# Mutations in a nanobody against a Bacillus cereus group response regulator

The target is a DNA-binding response regulator from the Bacillus cereus group.

Target sequence: MKRSILIIEDDLDVQEYIKEILILKHYQVDAANDGVEGIIQFQKQQYDLVLLDIDLPNLDGYNICKVIRSQSNVPIIMVTALNSENDELKAFQVGIDDYIVKPFSFEILLKRVEAVLRRVNTNLPYKLIQFEEISLNPDSFVVYINGEKKKLTTKEFEMLYIFLKNPGRVLSREFLLNEVWGLDYYGDSRVIDAYVKKLRKKLNIPYIKTVTGIGYKIDSASEV

Starting nanobody, numbered sequentially along the chain: QVQLVESGGGLVQAGGSLRLSCAASGNLNRINLVGWYRQTPGSQRELVATILLRRDSSAGNTNYVDSVKGRFTISGDNAKNTVYLQMSSLKPEDTAVYYCNLFDIDDNAPEPDVYWGQGTQVTVSS

Structure prediction before any mutation:
């Protein structure tokens, strides 16, 4: 089935450039010229990816992302002229999956889009991963706690998956960043702290432990 | 803590008008995205109209779905923390329960606070 992508971008030249490239690669593409229009379009149908400009009139991309995240775990890639380390950290704190700085080549855009969508489509043979009350299905990207389905974003799910594949092992922030965002991501490793906080809140379990100065691990709760 | 109260629904003949109100109680942040949604039995809620309100701005940005453009008008009153949906030229297909939704956005928080009202019935007779 065709993957569907929503572009939220007020610069019509940039919007059309992105749209035509993605259509040539057989994506279904819808576009919105401002953030509120983007939220409306997002609510009309399901999308596999949102491309979101930060510099939007009326409601900026950070706030659009917050609104979308209150309703959905759809992958979000931010596309922006802003390139400071603080801007990038702020974007990941609101729950984006990747960050692209303008100007960009269409090859970079396509590579990032394909990478994010490939993570959703990775079909391993079915095997349920179980740890205490956690049940994770890597084929369907679904997590259960005591049989109750929990909604995670793609990045949150991938991070939990990495923890569950490495029970008891202390994973550094750099290791987690490389495994979840890939080796060509140069962003701030402190984004890992934000995602661990989101996982703890959403799952409400005590197993993701901080190892001060080193990283994080998933381990049984019975003793320190 | 914010609570939303809808009012203004009722029974009206086709071609008539109604004005829905959504009043918010409590302390709101500077940016509020307010939407009216409607739902018929057996269907999911659908968006009708939105308004983006800023306490430091004189005008709200509005958006409408195609089926209500030109017939419905969304507006806000920041002093009363109230959003209105003026519905004109009502049709039987506008019959639904109408819900108010508020995203109360804090620039310094990673997530908005999200609120829903209890809904108000609009019935348009043919």

All structures and binding outcomes described here are computational predictions, not measurements.

## Thr50Tyr

The first candidate carries Thr50Tyr in CDR2 and is predicted to bind more tightly than the starting nanobody, which has no reliable pose. Tyr50 rests against the target's helical residues Ile39 and Ile40 and hydrogen bonds to Gln43. A long aromatic side chain with a polar tip plausibly suits this mixed surface better than threonine. The candidate becomes the reference, the best design so far, on which further mutations are made.

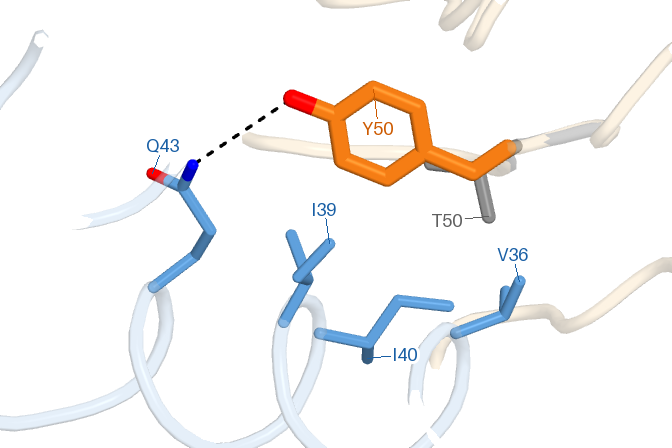
Thr50Tyr near target Val36, Ile39, Ile40 and Gln43, with the old side chain gray, the new one orange and target residues blue. Dashes in these pictures mark polar contacts in a single prediction; the text goes by what most predictions agree on, which may be fewer bonds.

## Pro112Ala

With Pro112Ala in CDR3, predicted affinity increases greatly. Proline lies against target Lys66 and Ser70, whereas alanine packs on Val67 and forms a main-chain hydrogen bond with Lys66. Its smaller size and free backbone NH may let the loop settle against this helix. Binder Glu111 also reaches target Arg69, while the Tyr50 contact with Ile39 and the Asp107 bond to Asn63 are lost. Ala112 is kept.

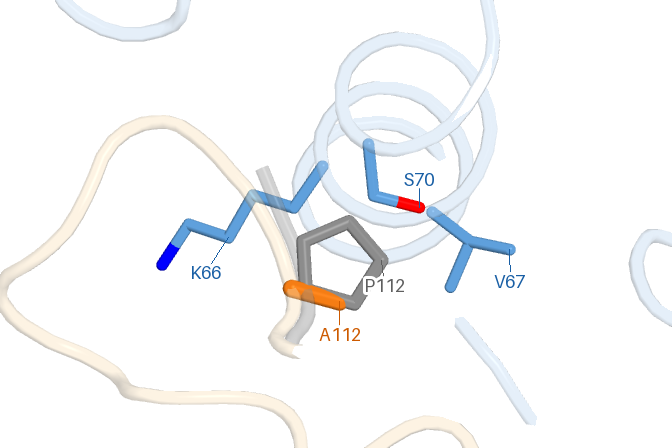
Pro112Ala beside target Lys66, Val67 and Ser70.

## Arg30Ser, Ala109Thr and Val114Asn

Combining Arg30Ser in CDR1 with Ala109Thr and Val114Asn in CDR3 makes predicted binding stronger. Binder position 30 has no lasting contact before or after, position 109 keeps its backbone bond to target Lys66, and position 114 now grazes Gln71 as well as Ser70.

Elsewhere, binder Asp107 recovers its bond to target Asn63, and Ala112 exchanges its main-chain bond with Lys66 for packing. Binder Asn61 and Glu111 lose their packing on Asn58 and Arg69, respectively. No single mutation can be credited, and all three pass into the reference.

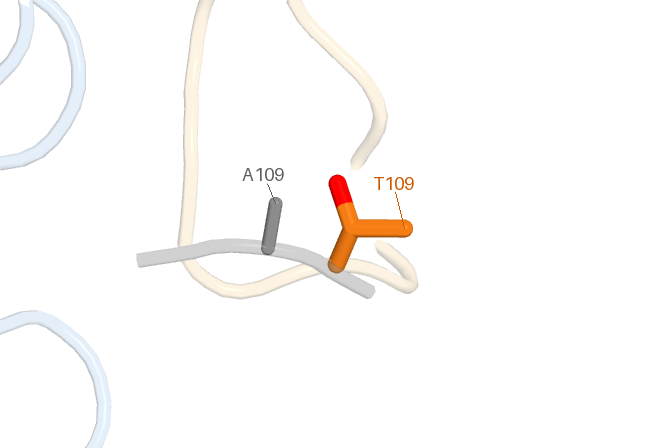
Ala109Thr, with no target residue close enough to draw.

## Tyr50Gly, Thr109Tyr and Glu111Asn

A candidate with Tyr50Gly in CDR2 and Thr109Tyr and Glu111Asn in CDR3 is predicted to bind much more weakly. In the reference, Tyr50 covers target Val36 and Ile40 and hydrogen bonds to Glu37; glycine retains none of this. Tyr109 keeps the backbone bond to Lys66 and adds packing on target Lys151, Leu152 and Thr153, while Asn111 brushes Ser140 and Phe141 in addition to Lys66. Binder Asn61 regains Asn58, but Ile105 leaves Leu59. Removal of the Tyr50 ring is a likely cost, although it is not tested alone. The reference stands.

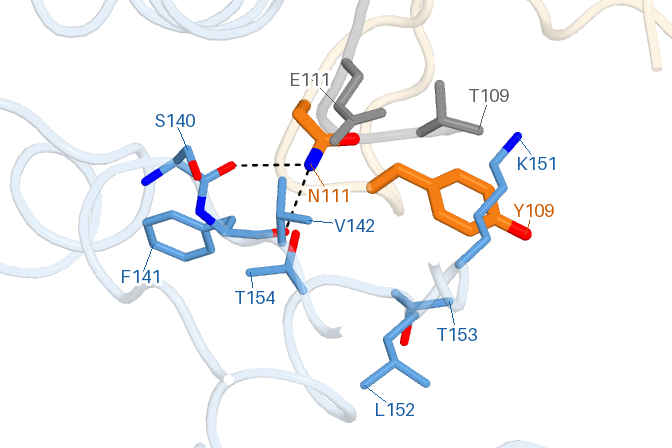
Thr109Tyr and Glu111Asn near target Ser140, Phe141, Lys151, Leu152 and Thr153.

## Pro110Lys

Predicted affinity decreases sharply with Pro110Lys in CDR3. Proline packs on target Gln93 and Val94, whereas lysine forms a salt bridge with Asp60 and lies along Tyr62 and Lys66. Binder Glu111 gains a salt bridge to Lys66, and Ile31 packs on Leu59. However, binder Ile105 and Asp107 lose their contacts with target Asn63, and Asp106 its backbone bond to Lys66. The new charge pairs apparently cannot make up for disturbing a loop that proline may help to shape, and Pro110 stays.

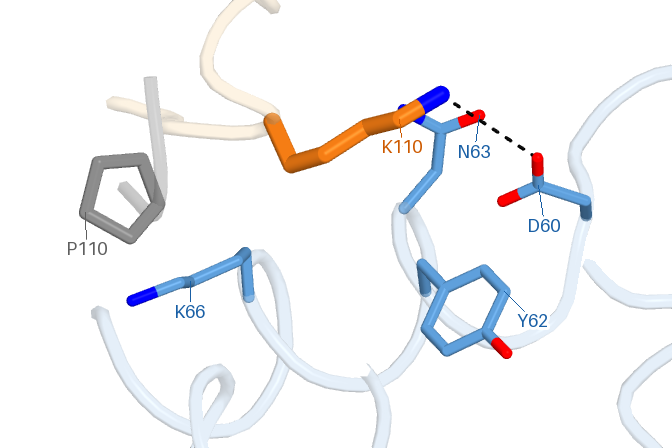
Pro110Lys with target Asp60, Tyr62, Asn63 and Lys66.

## Ile31Met, Asp107Asn and Thr109Val

Predicted binding is far weaker when Ile31Met in CDR1 accompanies Asp107Asn and Thr109Val in CDR3. In the reference, Ile31 lightly touches target Leu59 and Asn63, Asp107 hydrogen bonds to Asn63, and the backbones of Asp107 and Thr109 bond to Lys66. The candidate has no dependable pose, so even these fairly conservative mutations are poorly tolerated together. Their separate effects are unknown, and none is retained.

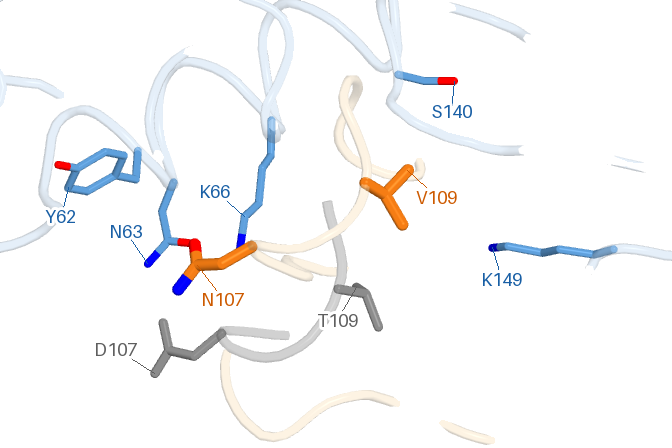
Asp107Asn and Thr109Val, laid onto the reference pose, near target Tyr62, Asn63 and Lys66.

## Ile105His

Ile105His, in CDR3, lowers predicted affinity markedly. Isoleucine packs on target Leu59, Asn63 and Val67, a largely nonpolar patch where a loop meets a helix. With histidine, the nanobody cannot be placed with confidence. A flat, polar ring is probably a poor substitute for a branched hydrocarbon here, and the reference keeps Ile105.

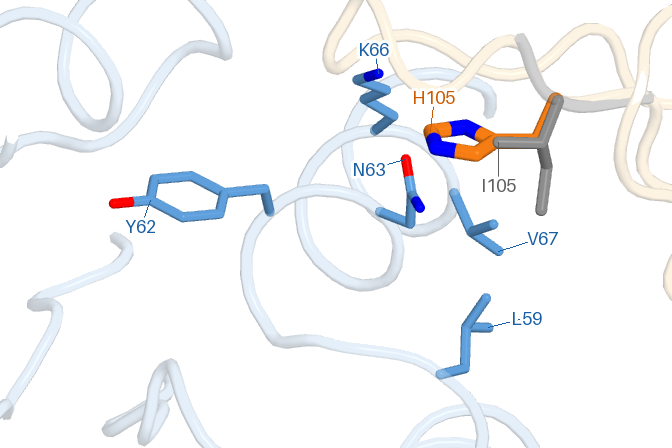
Ile105His, laid onto the reference pose, among target Leu59, Tyr62, Asn63, Lys66 and Val67.

## Ile31Tyr

The CDR1 mutation Ile31Tyr gives a candidate predicted to bind more weakly. Like isoleucine, tyrosine only skims target Leu59 and Asn63, so its extra bulk adds no packing, and binder Asp107 loses its backbone bond to Lys66. The ring may unsettle the neighboring CDR3. It is not adopted.

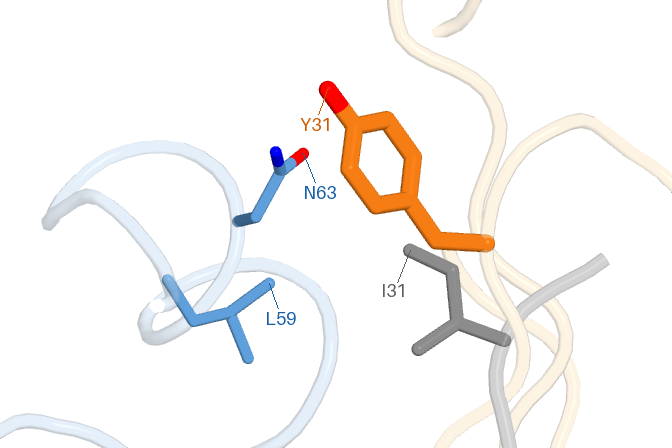
Ile31Tyr beside target Leu59 and Asn63.

## Ile31Asn

With Ile31Asn at the same position, predicted binding is much weaker. The light contact with target Leu59 and Asn63 disappears, and the losses spread: binder Leu52 leaves Asn58, Ile105 leaves Leu59, and Asp107 no longer bonds to Asn63. This suggests that isoleucine supports the surrounding loops in a way a small polar residue cannot. The reference is unchanged.

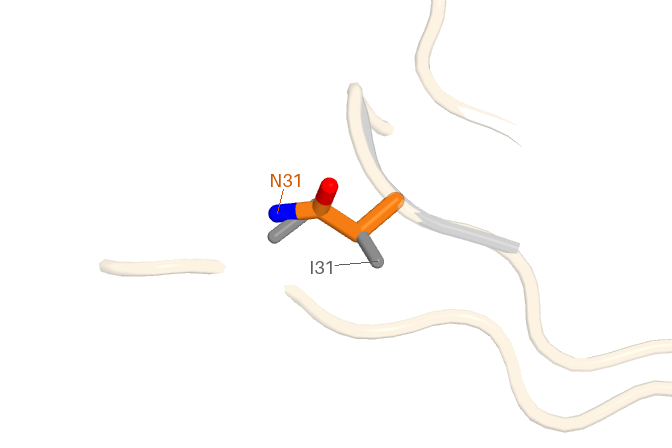
Ile31Asn, with no target residue within drawing range.

## Asp107Leu

Predicted affinity decreases with Asp107Leu in CDR3. Aspartate hydrogen bonds to target Asn63 and, through its backbone, to Lys66, while leucine merely grazes both. Binder Leu52 also loses its packing on Leu59. The site seems to need a polar partner, which a hydrocarbon side chain cannot supply, so Asp107 remains.

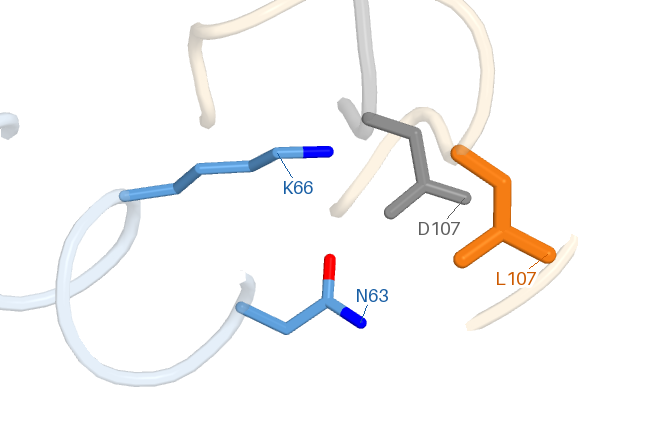
Asp107Leu next to target Asn63 and Lys66.

## Ala112Tyr

The candidate carrying Ala112Tyr in CDR3 is predicted to bind far more weakly. Alanine sits directly against target Lys66 and Val67, and no credible pose emerges with tyrosine. There is probably too little room between loop and helix for an aromatic ring. The mutation is discarded.

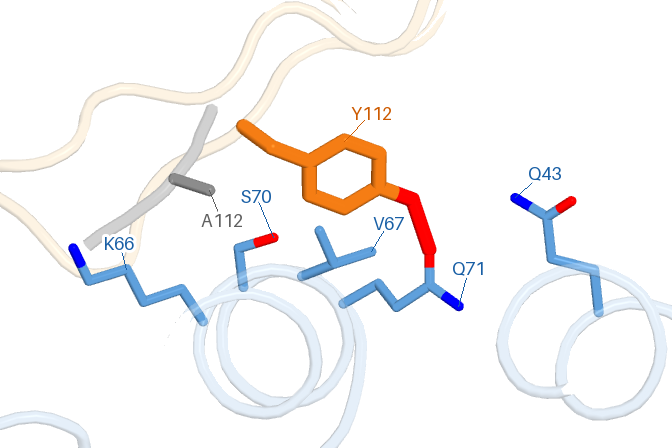
Ala112Tyr among target Gln43, Lys66, Val67, Ser70 and Gln71.

## Asn29Arg

Asn29Arg in CDR1 increases predicted affinity. Neither residue makes a persistent contact with the target. The only new feature is that binder Asp107 lies close to target Asp60, a pairing of like charges that would ordinarily be unfavorable. The contacts therefore do not explain the gain. This candidate becomes the reference.

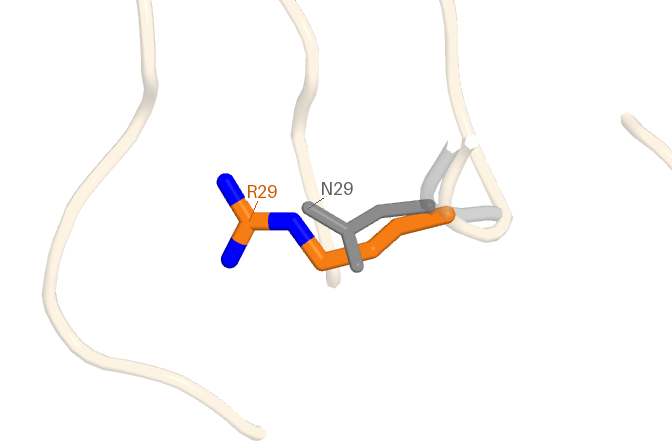
Asn29Arg, with no target residue near enough to show.

## Asp106Glu

Lengthening a CDR3 side chain through Asp106Glu makes predicted binding weaker. Both residues bond to target Lys66 through the backbone, and the charge is the same, so the contacts offer no explanation. The shorter aspartate may be better at holding the loop's shape, and it is retained.

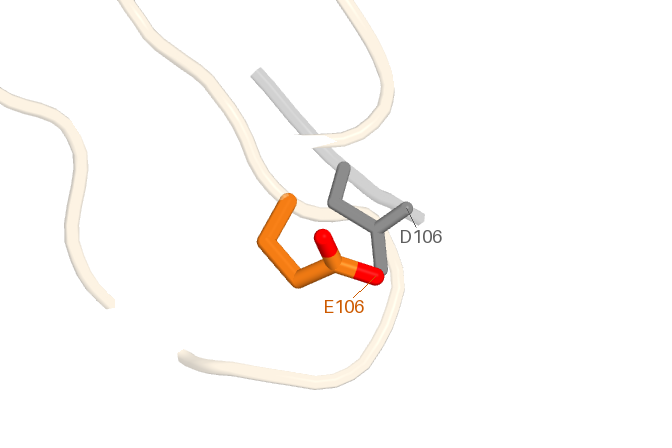
Asp106Glu, shown without target residues because none is close enough.

## Ala112Asn

With Ala112Asn in CDR3, predicted affinity falls steeply. Alanine's packing on target Lys66 and Val67 gives way to an uncertain pose. Asparagine is much smaller than tyrosine, but may still crowd the site while placing a polar amide against valine. The reference keeps alanine.

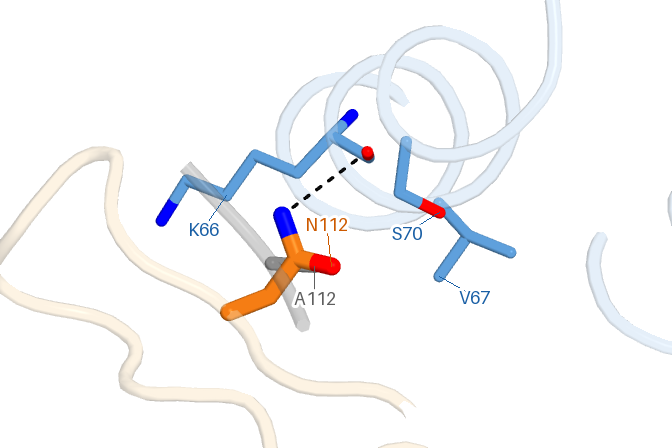
Ala112Asn beside target Lys66, Val67 and Ser70.

## Ala112Leu

Ala112Leu is predicted to weaken binding substantially. Leucine preserves the packing on target Lys66 and Val67, and binder Leu52 gains Val36, but Ile105 loses both Leu59 and Val67. The larger side chain appears to displace its neighbor from the nonpolar patch. Since proline, tyrosine, asparagine and leucine all fare worse than alanine, size is the likeliest common constraint. Ala112 stays.

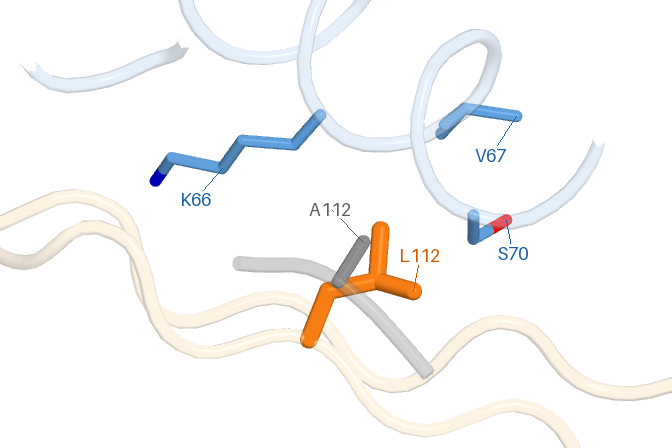
Ala112Leu with target Lys66, Val67 and Ser70.

## Ile31Leu

For Ile31Leu in CDR1, predicted binding is weaker. Leucine makes the same glancing contact with target Leu59 and Asn63. Binder Asn114 gains a hydrogen bond to Gln71 and Asp107 moves away from Asp60, but Arg54 loses its bond to the Asn58 backbone and Ile105 its packing on Leu59. Each single replacement of Ile31 disturbs other contacts, suggesting that its shape matters as well as its hydrophobicity. Leucine is not carried forward.

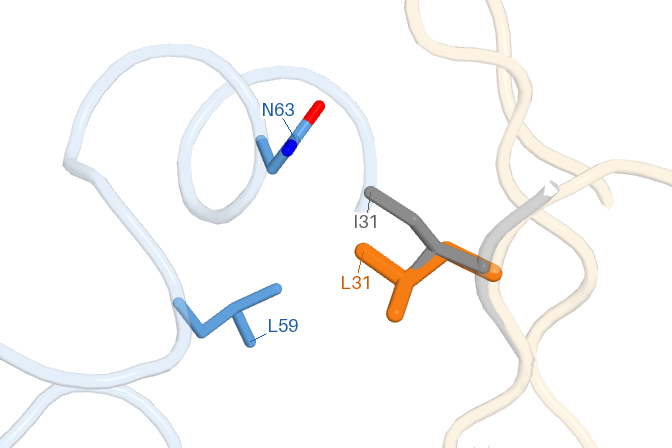
Ile31Leu near target Leu59 and Asn63.

## Asp106Phe

Asp106Phe in CDR3 yields a candidate predicted to bind much more weakly. The reference bonds to target Lys66 through the backbone here, whereas the candidate lacks a reliable pose. As with glutamate, a larger side chain may disturb the loop conformation that presents this backbone, and phenylalanine also removes the charge. The reference is retained.

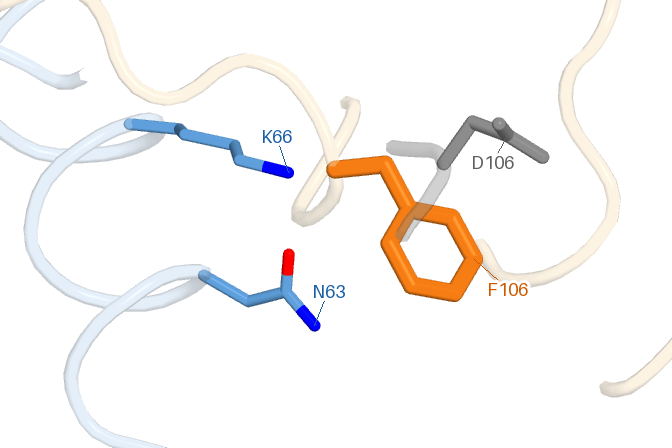
Asp106Phe, laid onto the reference pose, near target Asn63 and Lys66.

## The final design and what the target favors

The best design carries Asn29Arg, Arg30Ser, Thr50Tyr, Ala109Thr, Pro112Ala and Val114Asn. It has a confidently modelled interface and is predicted to bind far more tightly than the starting nanobody.

Final sequence: QVQLVESGGGLVQAGGSLRLSCAASGNLRSINLVGWYRQTPGSQRELVAYILLRRDSSAGNTNYVDSVKGRFTISGDNAKNTVYLQMSSLKPEDTAVYYCNLFDIDDNTPEADNYWGQGTQVTVSS

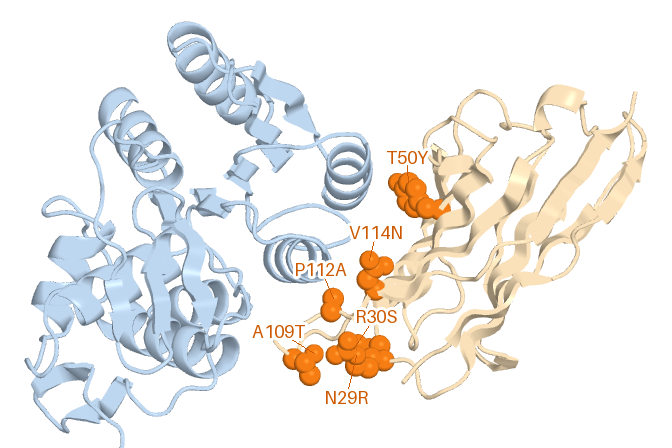
The final complex, with the target pale blue, the binder pale orange and side chains that differ from the start as orange spheres.

On the target helix spanning Val36 to Gln43, the predictions favor nonpolar packing bordered by hydrogen bonds. Binder Tyr50 supplies both, against Val36 and Glu37. Binder Leu33 and Leu47 cover Val36, Ile39 and Ile40 between them, while Tyr37 bonds to Gln43 and the binder's Asn63 to Glu37. On the target's Asn58 and Leu59 loop, binder Leu52 provides packing, and Arg54 and Asn61 provide hydrogen bonds.

Along the target helix from Asn63 to Gln71, the predictions favor a closely fitted CDR3. This means a branched nonpolar residue at 105, a side chain as small as alanine at 112, and aspartate at 106 and 107, with Phe103 lying on target Val67 and Gln71. The backbones of binder residues 106 and 109 engage target Lys66, and Glu111 pairs with Lys201. Proline at 110 and isoleucine at 31 are preferred to every replacement tried, probably because they support the loops.

The predictions argue against bulk at binder positions 106 and 112, a polar ring at 105, a nonpolar residue at 107, and new salt bridges gained at the expense of existing CDR3 contacts with target Asn63 and Lys66.